The binder covered a surface of ferrous iron transport protein A from Bacillota where several strands lie beside helices. This surface offered an exposed strand edge and a hydrophobic patch, bordered by arginine and lysine side chains.

Target sequence: MRLCEGEVGKTYQVQSMKMAMQTERRLEALGLTPGGHIVVMNKKPRGAMIVKFRGSRFAIGRSMTEKIIVKEASAT

Starting nanobody sequence: EVQLVESGGGLVQAGGFLRLSCELRGSISSTNSMAWFRQAPGKEREFVAGMDSDGDSFEFVKGRFTISRDNAKSTVYLQMSSLKPEDTAIYFCARTDDGFIFLQDGDYAYWGRGTQVTVSS

Predicted starting complex, target first:
């Protein structure tokens, strides 16, 4: 599923990112890599999100949230 | 050299309006990802609003503060409305090259010196 389809309060595991290499590098520099976990903290109507990753919160725009492929975290 | 120059602060009555400006000067011509933080006396610096490199904005002061930018002037604005005494703080402009909006001040490489906003009751 795409991250933009995620629910507030749920944890997702990153599967892949389907975007330009430069954008991927920026996300990877933040530690957002396949296998990493993201918590959706808030969601704007237009699909932009506030997420928590590795204890830090940041905001990402819809152009990125629609291109990050995730799955629900399997175990609690 | 990169400089962020804030302006537009001052003393205003509650319910009033202010527009803060942050001009980007130096070798970098784009505003990229810019944010406003504020620090009230005795408190930690907190995120107020930000705009990423794609133009998506996040405003934490619900319905009262709006961030915008003018790329031709290399300037980012914070439009403040319905001001309350609790908005009294030093407002800082910040920029990062990453193009993302970070909610922590430690993730920003460039900072202005701040502009004082005082809201009287």
């Amino acid at each position: 599923m795409r991250l933009c389809e995620g629910e507030v309060g749920k944890t997702y595991q990153v599967q892949s990112m389907k975007m330009a290499m430069q954008t991927e590098r920026r996300l990877e520099a933040l530690g957002l890599t396949p296998g990493g976990h993201i918590v959706v903290m808030n969601k704007k109507p237009r699909g932009a999100m506030i997420v928590k990753f590795r204890g830090s919160r940041f905001a990402i725009g819809r152009s990125m949230t629609e291109k990050i492929i995730v799955k629900e975290a399997s175990a609690t | 050299e990169v400089q962020l120059v804030e302006s537009g602060g001052g003393l205003v009555q509650a319910g009033g309006f202010l527009r803060l400006s942050c001009e980007l000067r130096g070798s970098i011509s784009s505003t990229n990802s810019m944010a406003w933080f504020r620090q009230a006396p005795g408190k930690e610096r907190e995120f107020v609003a930000g705009m990423d490199s794609d133009g998506d904005s996040f405003e934490f002061v619900k319905g009262r503060f709006t961030i915008s930018r003018d790329n031709a002037k290399s300037t980012v604005y914070l439009q403040m409305s319905s001001l309350k005494p609790e908005d009294t703080a030093i407002y800082f402009c910040a920029r990062t090259d990453d193009g993302f909006i970070f909610l922590q001040d430690g993730d920003y490489a460039y900072w202005g010196r701040g502009t004082q906003v005082t809201v009287s009751s």

All structures, and all verdicts on whether binding rose, fell or held, were computed rather than measured. Residues are numbered sequentially along each chain, not by an antibody scheme, and belong to the binder unless assigned to the target. Each mutant was made from and compared with the incumbent, the best design up to that point.

## Mutant 1: F58A

F58A, in CDR2, was predicted to impair binding. The phenylalanine had rested against target K44, A48, M49, I50 and A59, a span that a methyl group probably could not cover. The mutant could not be placed reliably on the target.

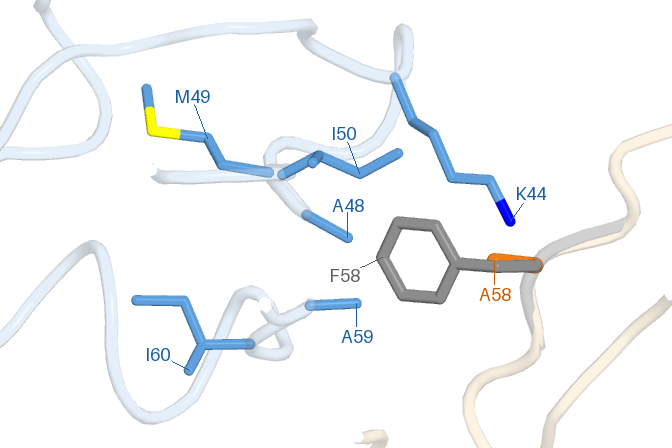
F58A laid onto the earlier pose, with the old side chain gray, the new one orange and target K44, A48, M49, I50 and A59 blue. These views use one predicted model apiece and draw its polar contacts as dashes; the text counts only contacts that most of the models share.

## Mutant 2: D56R

D56R, also in CDR2, brought a large predicted loss. The aspartate had only grazed target G61 and R62, yet no dependable complex emerged with arginine. Repulsion from target R62 or added bulk may have been responsible.

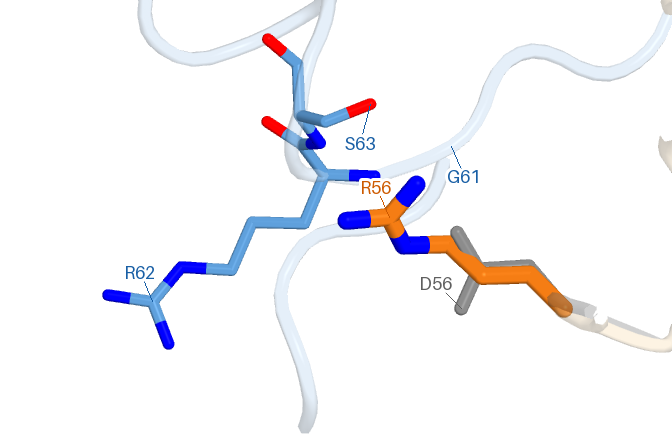
D56R laid onto the earlier pose, beside target G61, R62 and S63.

## Mutant 3: F100G

With F100G in CDR3, the nanobody was predicted to bind far worse. The ring had nestled among target R26, L27, L30, F58, I60 and M64. Glycine removed the side chain and probably loosened the loop, and the binding mode became uncertain.

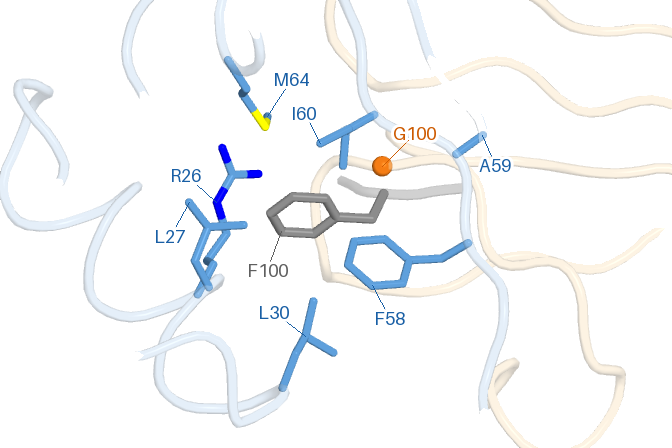
F100G laid onto the earlier pose, among target R26, L27, L30, F58, I60 and M64.

## Mutant 4: G99N, F102P, Q104E

G99N, F102P and Q104E together improved the modelled interface and were carried forward. Whereas Q104 had skimmed target S56 and R57, E104 packed against the serine and formed a salt bridge with the arginine. P102 kept target F58 but gave up target L30, and L103 also reached target F58. Position 99 remained marginal. Charge pairing and a stiffer loop were plausible causes, but no change was tested alone here.

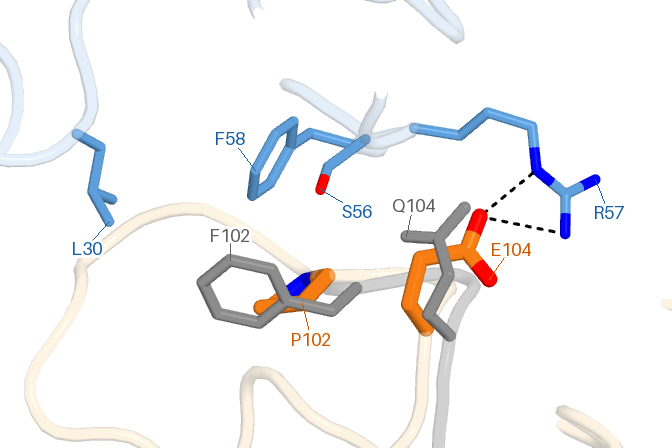
F102P and Q104E with target L30, S56, R57 and F58.

## Mutant 5: D98Y, N99W, P102Q

The combination of D98Y, N99W and P102Q was predicted to bind worse. W99 spread across target M19, T23, L27, I60, M64 and I68, while Q102 still met target F58. Y98 reached target L30 but replaced the salt bridge to target R26 with a hydrogen bond. Losing the charge pair or the proline may have outweighed the added packing.

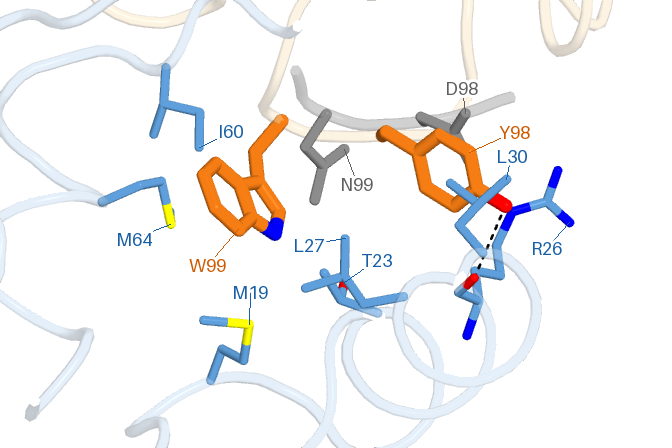
N99W and D98Y with target M19, T23, R26, L27, L30, I60 and M64.

## Mutant 6: P102F

The reversion P102F made binding far less likely, by the model. Proline had lain against target F58, and the mutant found no convincing placement. Because the starting design had accommodated phenylalanine, proline may have mattered particularly to the shape of the loop carrying N99 and E104.

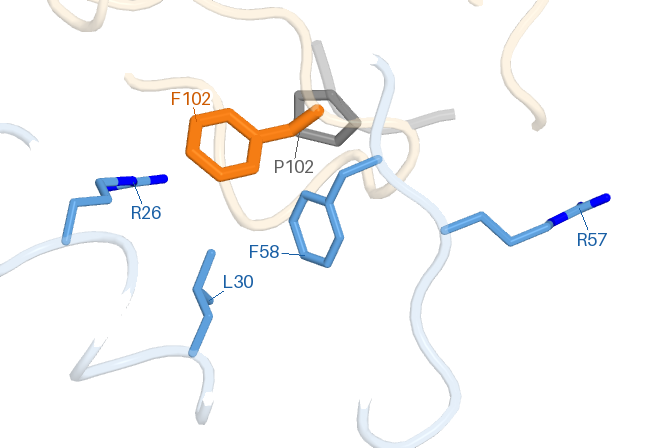
P102F with target R26, L30, R57 and F58.

## Mutant 7: D98L, I101M, D107A

D98L, I101M and D107A left predicted binding about the same and were not adopted. L98 lost the salt bridge but packed against target R26 and L30, and D97 gained a backbone hydrogen bond to target R26, perhaps in compensation. M101 preserved the main-chain pairing with target A59, while A107 made no lasting contact.

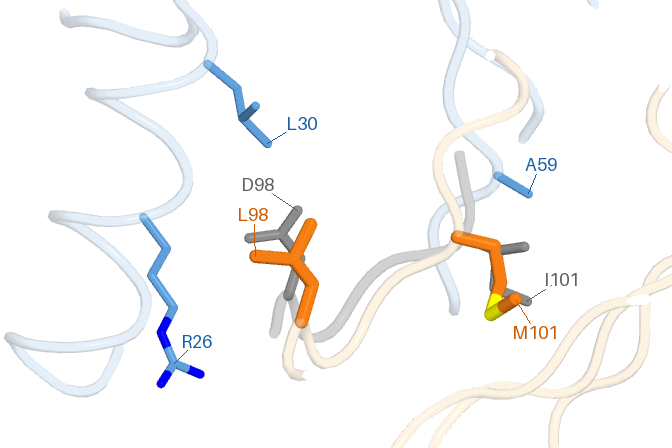
I101M and D98L with target R26, L30 and A59.

## Mutant 8: L103Y

With L103Y, the modelled interface deteriorated. Tyrosine kept the main-chain hydrogen bond to target R57 but exchanged target F58 for target A59. F60 lost target I50, and E104 lost both target S56 and its salt bridge, suggesting that the larger ring displaced its neighbours.

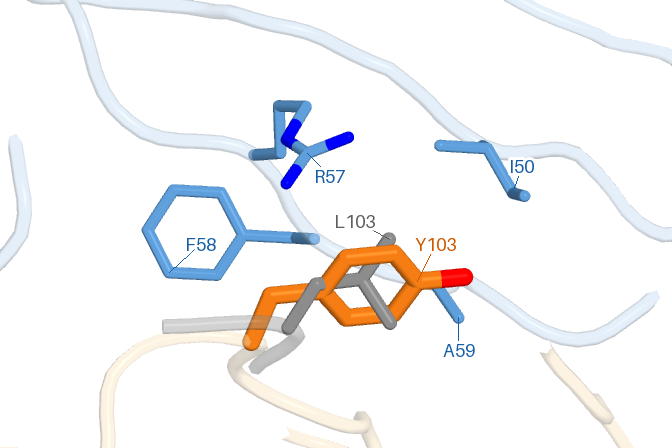
L103Y with target I50, R57, F58 and A59.

## Mutant 9: I101G, P102E, D107E

I101G, P102E and D107E were predicted to impair binding severely. I101 had paired with the backbone of target A59, with P102 against target F58 and D107 at the fringe. No reliable complex remained, possibly because glycine and the loss of proline made the pairing segment too flexible.

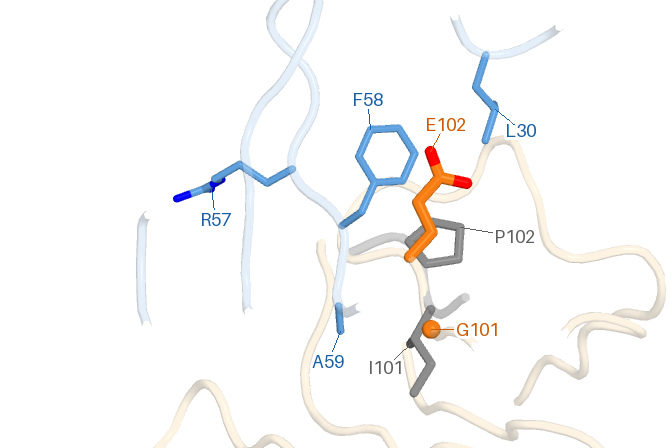
P102E and I101G with target L30, R57, F58 and A59.

## Mutant 10: F100T

F100T was roughly neutral in the model, so the incumbent stayed. Threonine retained target I60 and M64 but not target L27, L30 or F58. New hydrogen bonds from D56 to target R62 and from D97 to target R26 may have compensated. Set beside F100G, this suggested that the position needed a side chain, though not necessarily a ring.

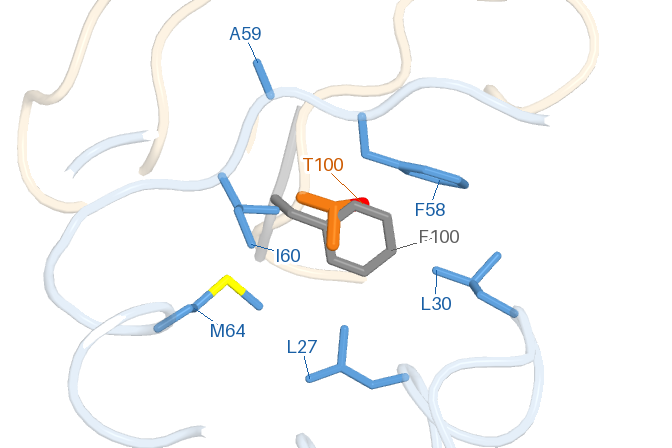
F100T with target L27, L30, F58, I60 and M64.

## Mutant 11: D52Y, S57D, F100I

D52Y, S57D and F100I produced a predicted loss. Y52 engaged target A59, I60 and G61, but the nanobody shifted. D57 lacked the backbone hydrogen bond to target K44, I100 no longer reached target F58 or M64, and packing on target A48 and I50 was reduced. No single change could be blamed.

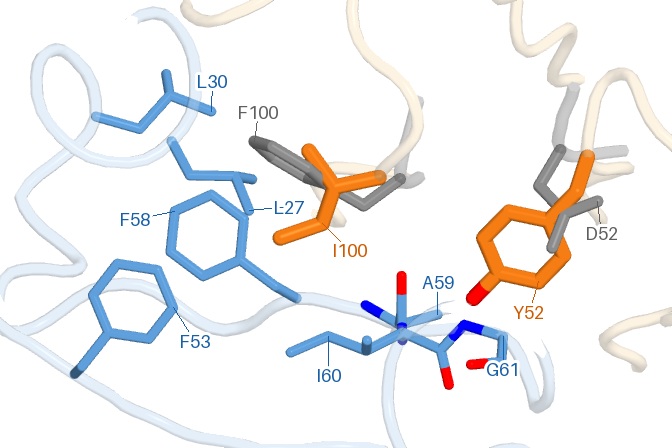
F100I and D52Y with target L27, L30, F58, A59, I60 and G61.

## Mutant 12: P102M

The P102M mutant was predicted to bind far worse. Although methionine is hydrophobic and might have replaced proline against target F58, no credible binding mode appeared. This pointed to backbone restraint as the likelier contribution of proline.

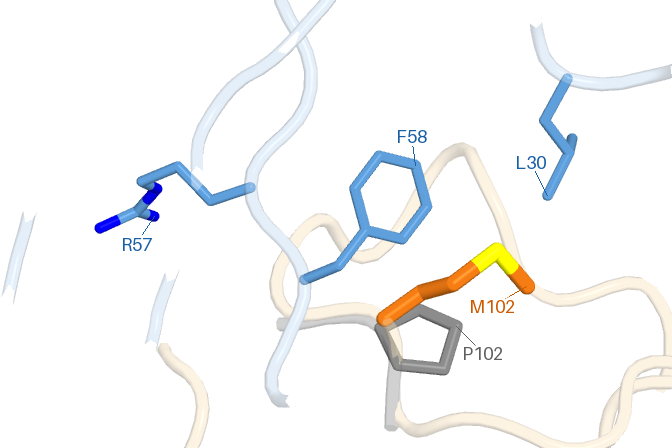
P102M with target L30, R57 and F58.

## Mutant 13: P102F, E104Q, D107K

Combining P102F, E104Q and D107K made binding less likely, by the model. The changes removed the proline and the charge that paired with target R57, and the placement became unreliable. The contacts did not explain why the loss was smaller than with P102F alone.

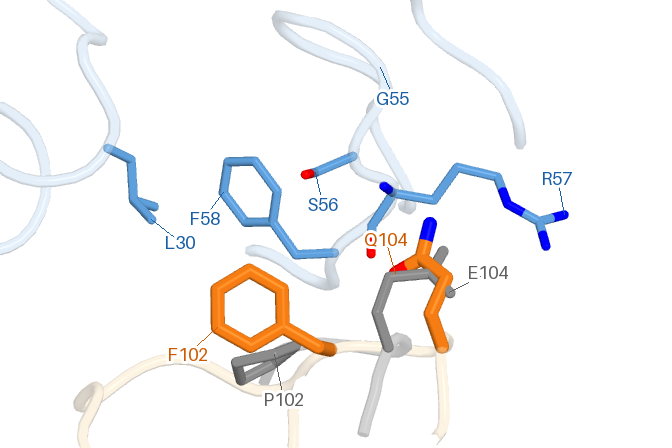
E104Q and P102F with target L30, S56, R57 and F58.

## Mutant 14: L103P

L103P caused a steep predicted loss. Leucine had packed against target I50, R57 and F58 while pairing with the backbone of that arginine. Proline lacks an amide hydrogen and fits strands poorly, which probably explained the absence of a well-defined complex.

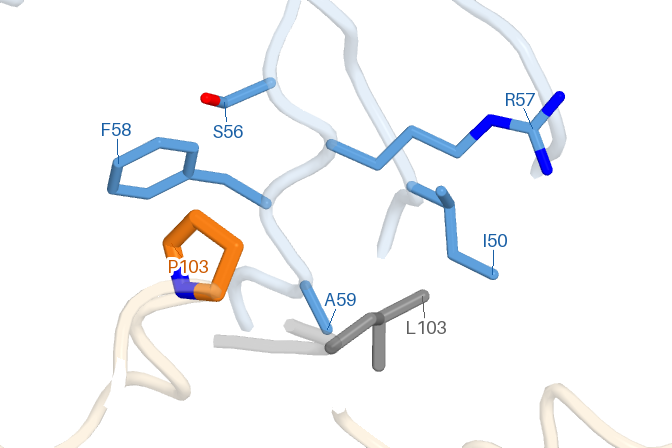
L103P with target I50, S56, R57, F58 and A59.

## Mutant 15: I101Y

I101Y was predicted to improve binding and entered the incumbent. Like isoleucine, tyrosine lay against target A59 and bonded to its backbone. The new contacts arose in CDR2, where D56 met target A48 and binder F58 met target M49 and I50, so the benefit may have been indirect.

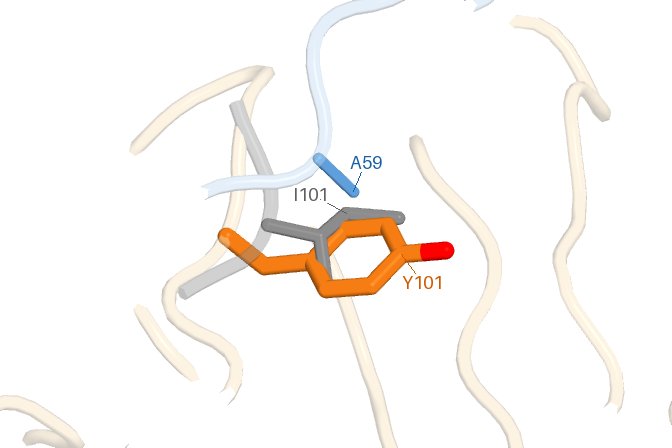
I101Y with target A59.

## Mutant 16: L103Y

L103Y, now alongside Y101, was predicted to impair binding greatly. Leucine had fitted among target I50, R57, F58 and A59, whereas the tyrosine mutant had no trustworthy placement. As in mutant 8, the ring was probably too bulky for this site.

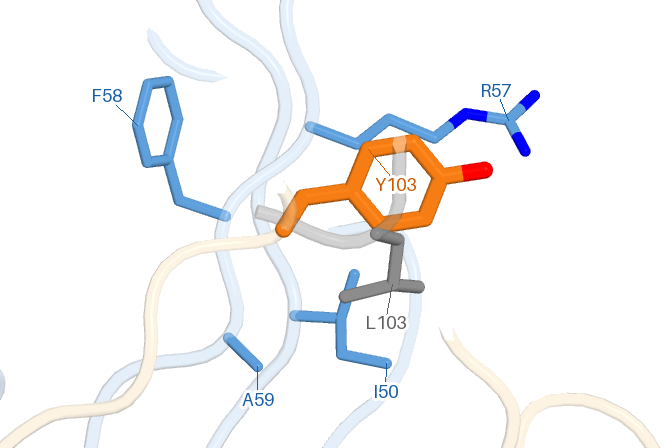
L103Y beside target I50, R57, F58 and A59.

## Mutant 17: D107L

D107L yielded a predicted gain and was kept. The aspartate had made no persistent contact, whereas leucine settled against target F58. It probably extended the nonpolar cover that F100, P102 and L103 already gave that ring.

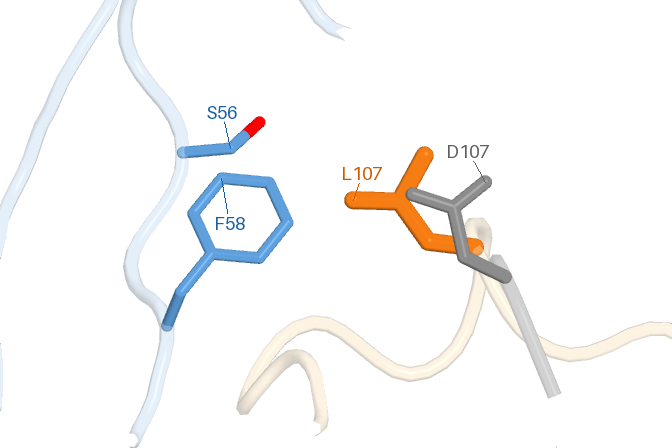
D107L with target S56 and F58.

## Mutant 18: D98N, F100L, P102K

With D98N, F100L and P102K, the modelled interface deteriorated sharply. N98 lost the salt bridge to target R26, and L100 lost target L27 and I60. K102 still touched target F58, but L103 and E104 packed less extensively along the strand. The result matched other proline replacements, although the changes were not separated.

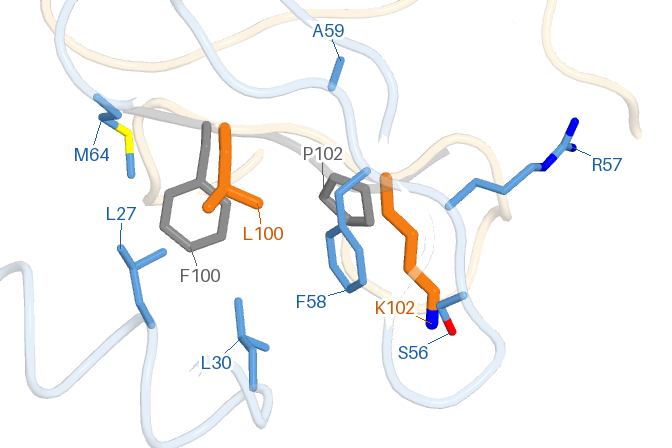
F100L and P102K with target L27, L30, S56, R57, F58, A59 and M64.

## Mutant 19: F58R

F58R left predicted binding essentially unchanged and was not retained. Arginine covered less of the strands but still lay along target K44 and I50, and it hydrogen-bonded to target N42. A new salt bridge from D56 to target K44 may have offset the repulsion between that lysine and the arginine.

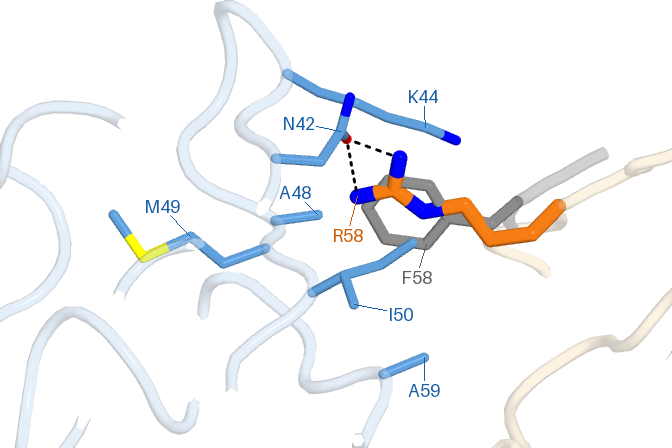
F58R with target N42, K44, A48, M49, I50 and A59.

## The final design

The best design was mutant 17, which carried G99N, I101Y, F102P, Q104E and D107L. It was predicted to bind far better than the starting nanobody, with moderate confidence in the modelled interface.

Final sequence: EVQLVESGGGLVQAGGFLRLSCELRGSISSTNSMAWFRQAPGKEREFVAGMDSDGDSFEFVKGRFTISRDNAKSTVYLQMSSLKPEDTAIYFCARTDDNFYPLEDGLYAYWGRGTQVTVSS

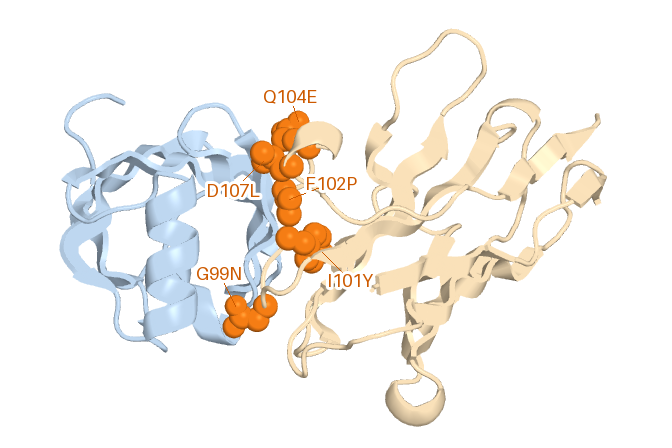
The final complex, with the target pale blue, the binder pale orange and the changed side chains as orange spheres.

## What the predictions favored

The predictions favored a CDR3 whose backbone at positions 101 and 103 paired with target A59 and R57. Tyrosine at 101, proline at 102 and leucine at 103 suited this segment best, and leucine at 107 added hydrophobic cover over target F58. Acidic residues at 104 and 98 matched target R57 and R26, although neither was tested alone and the bridge from 98 was dispensable in one combination. Position 100 accepted phenylalanine or threonine against the hydrophobic patch, and binder position 58 appeared to need a large side chain, either phenylalanine or arginine.

The changes to avoid, by the model, were replacing P102, placing tyrosine or proline at 103, cutting 58 to alanine or 100 to glycine, and putting arginine at 56 near the target's basic rim.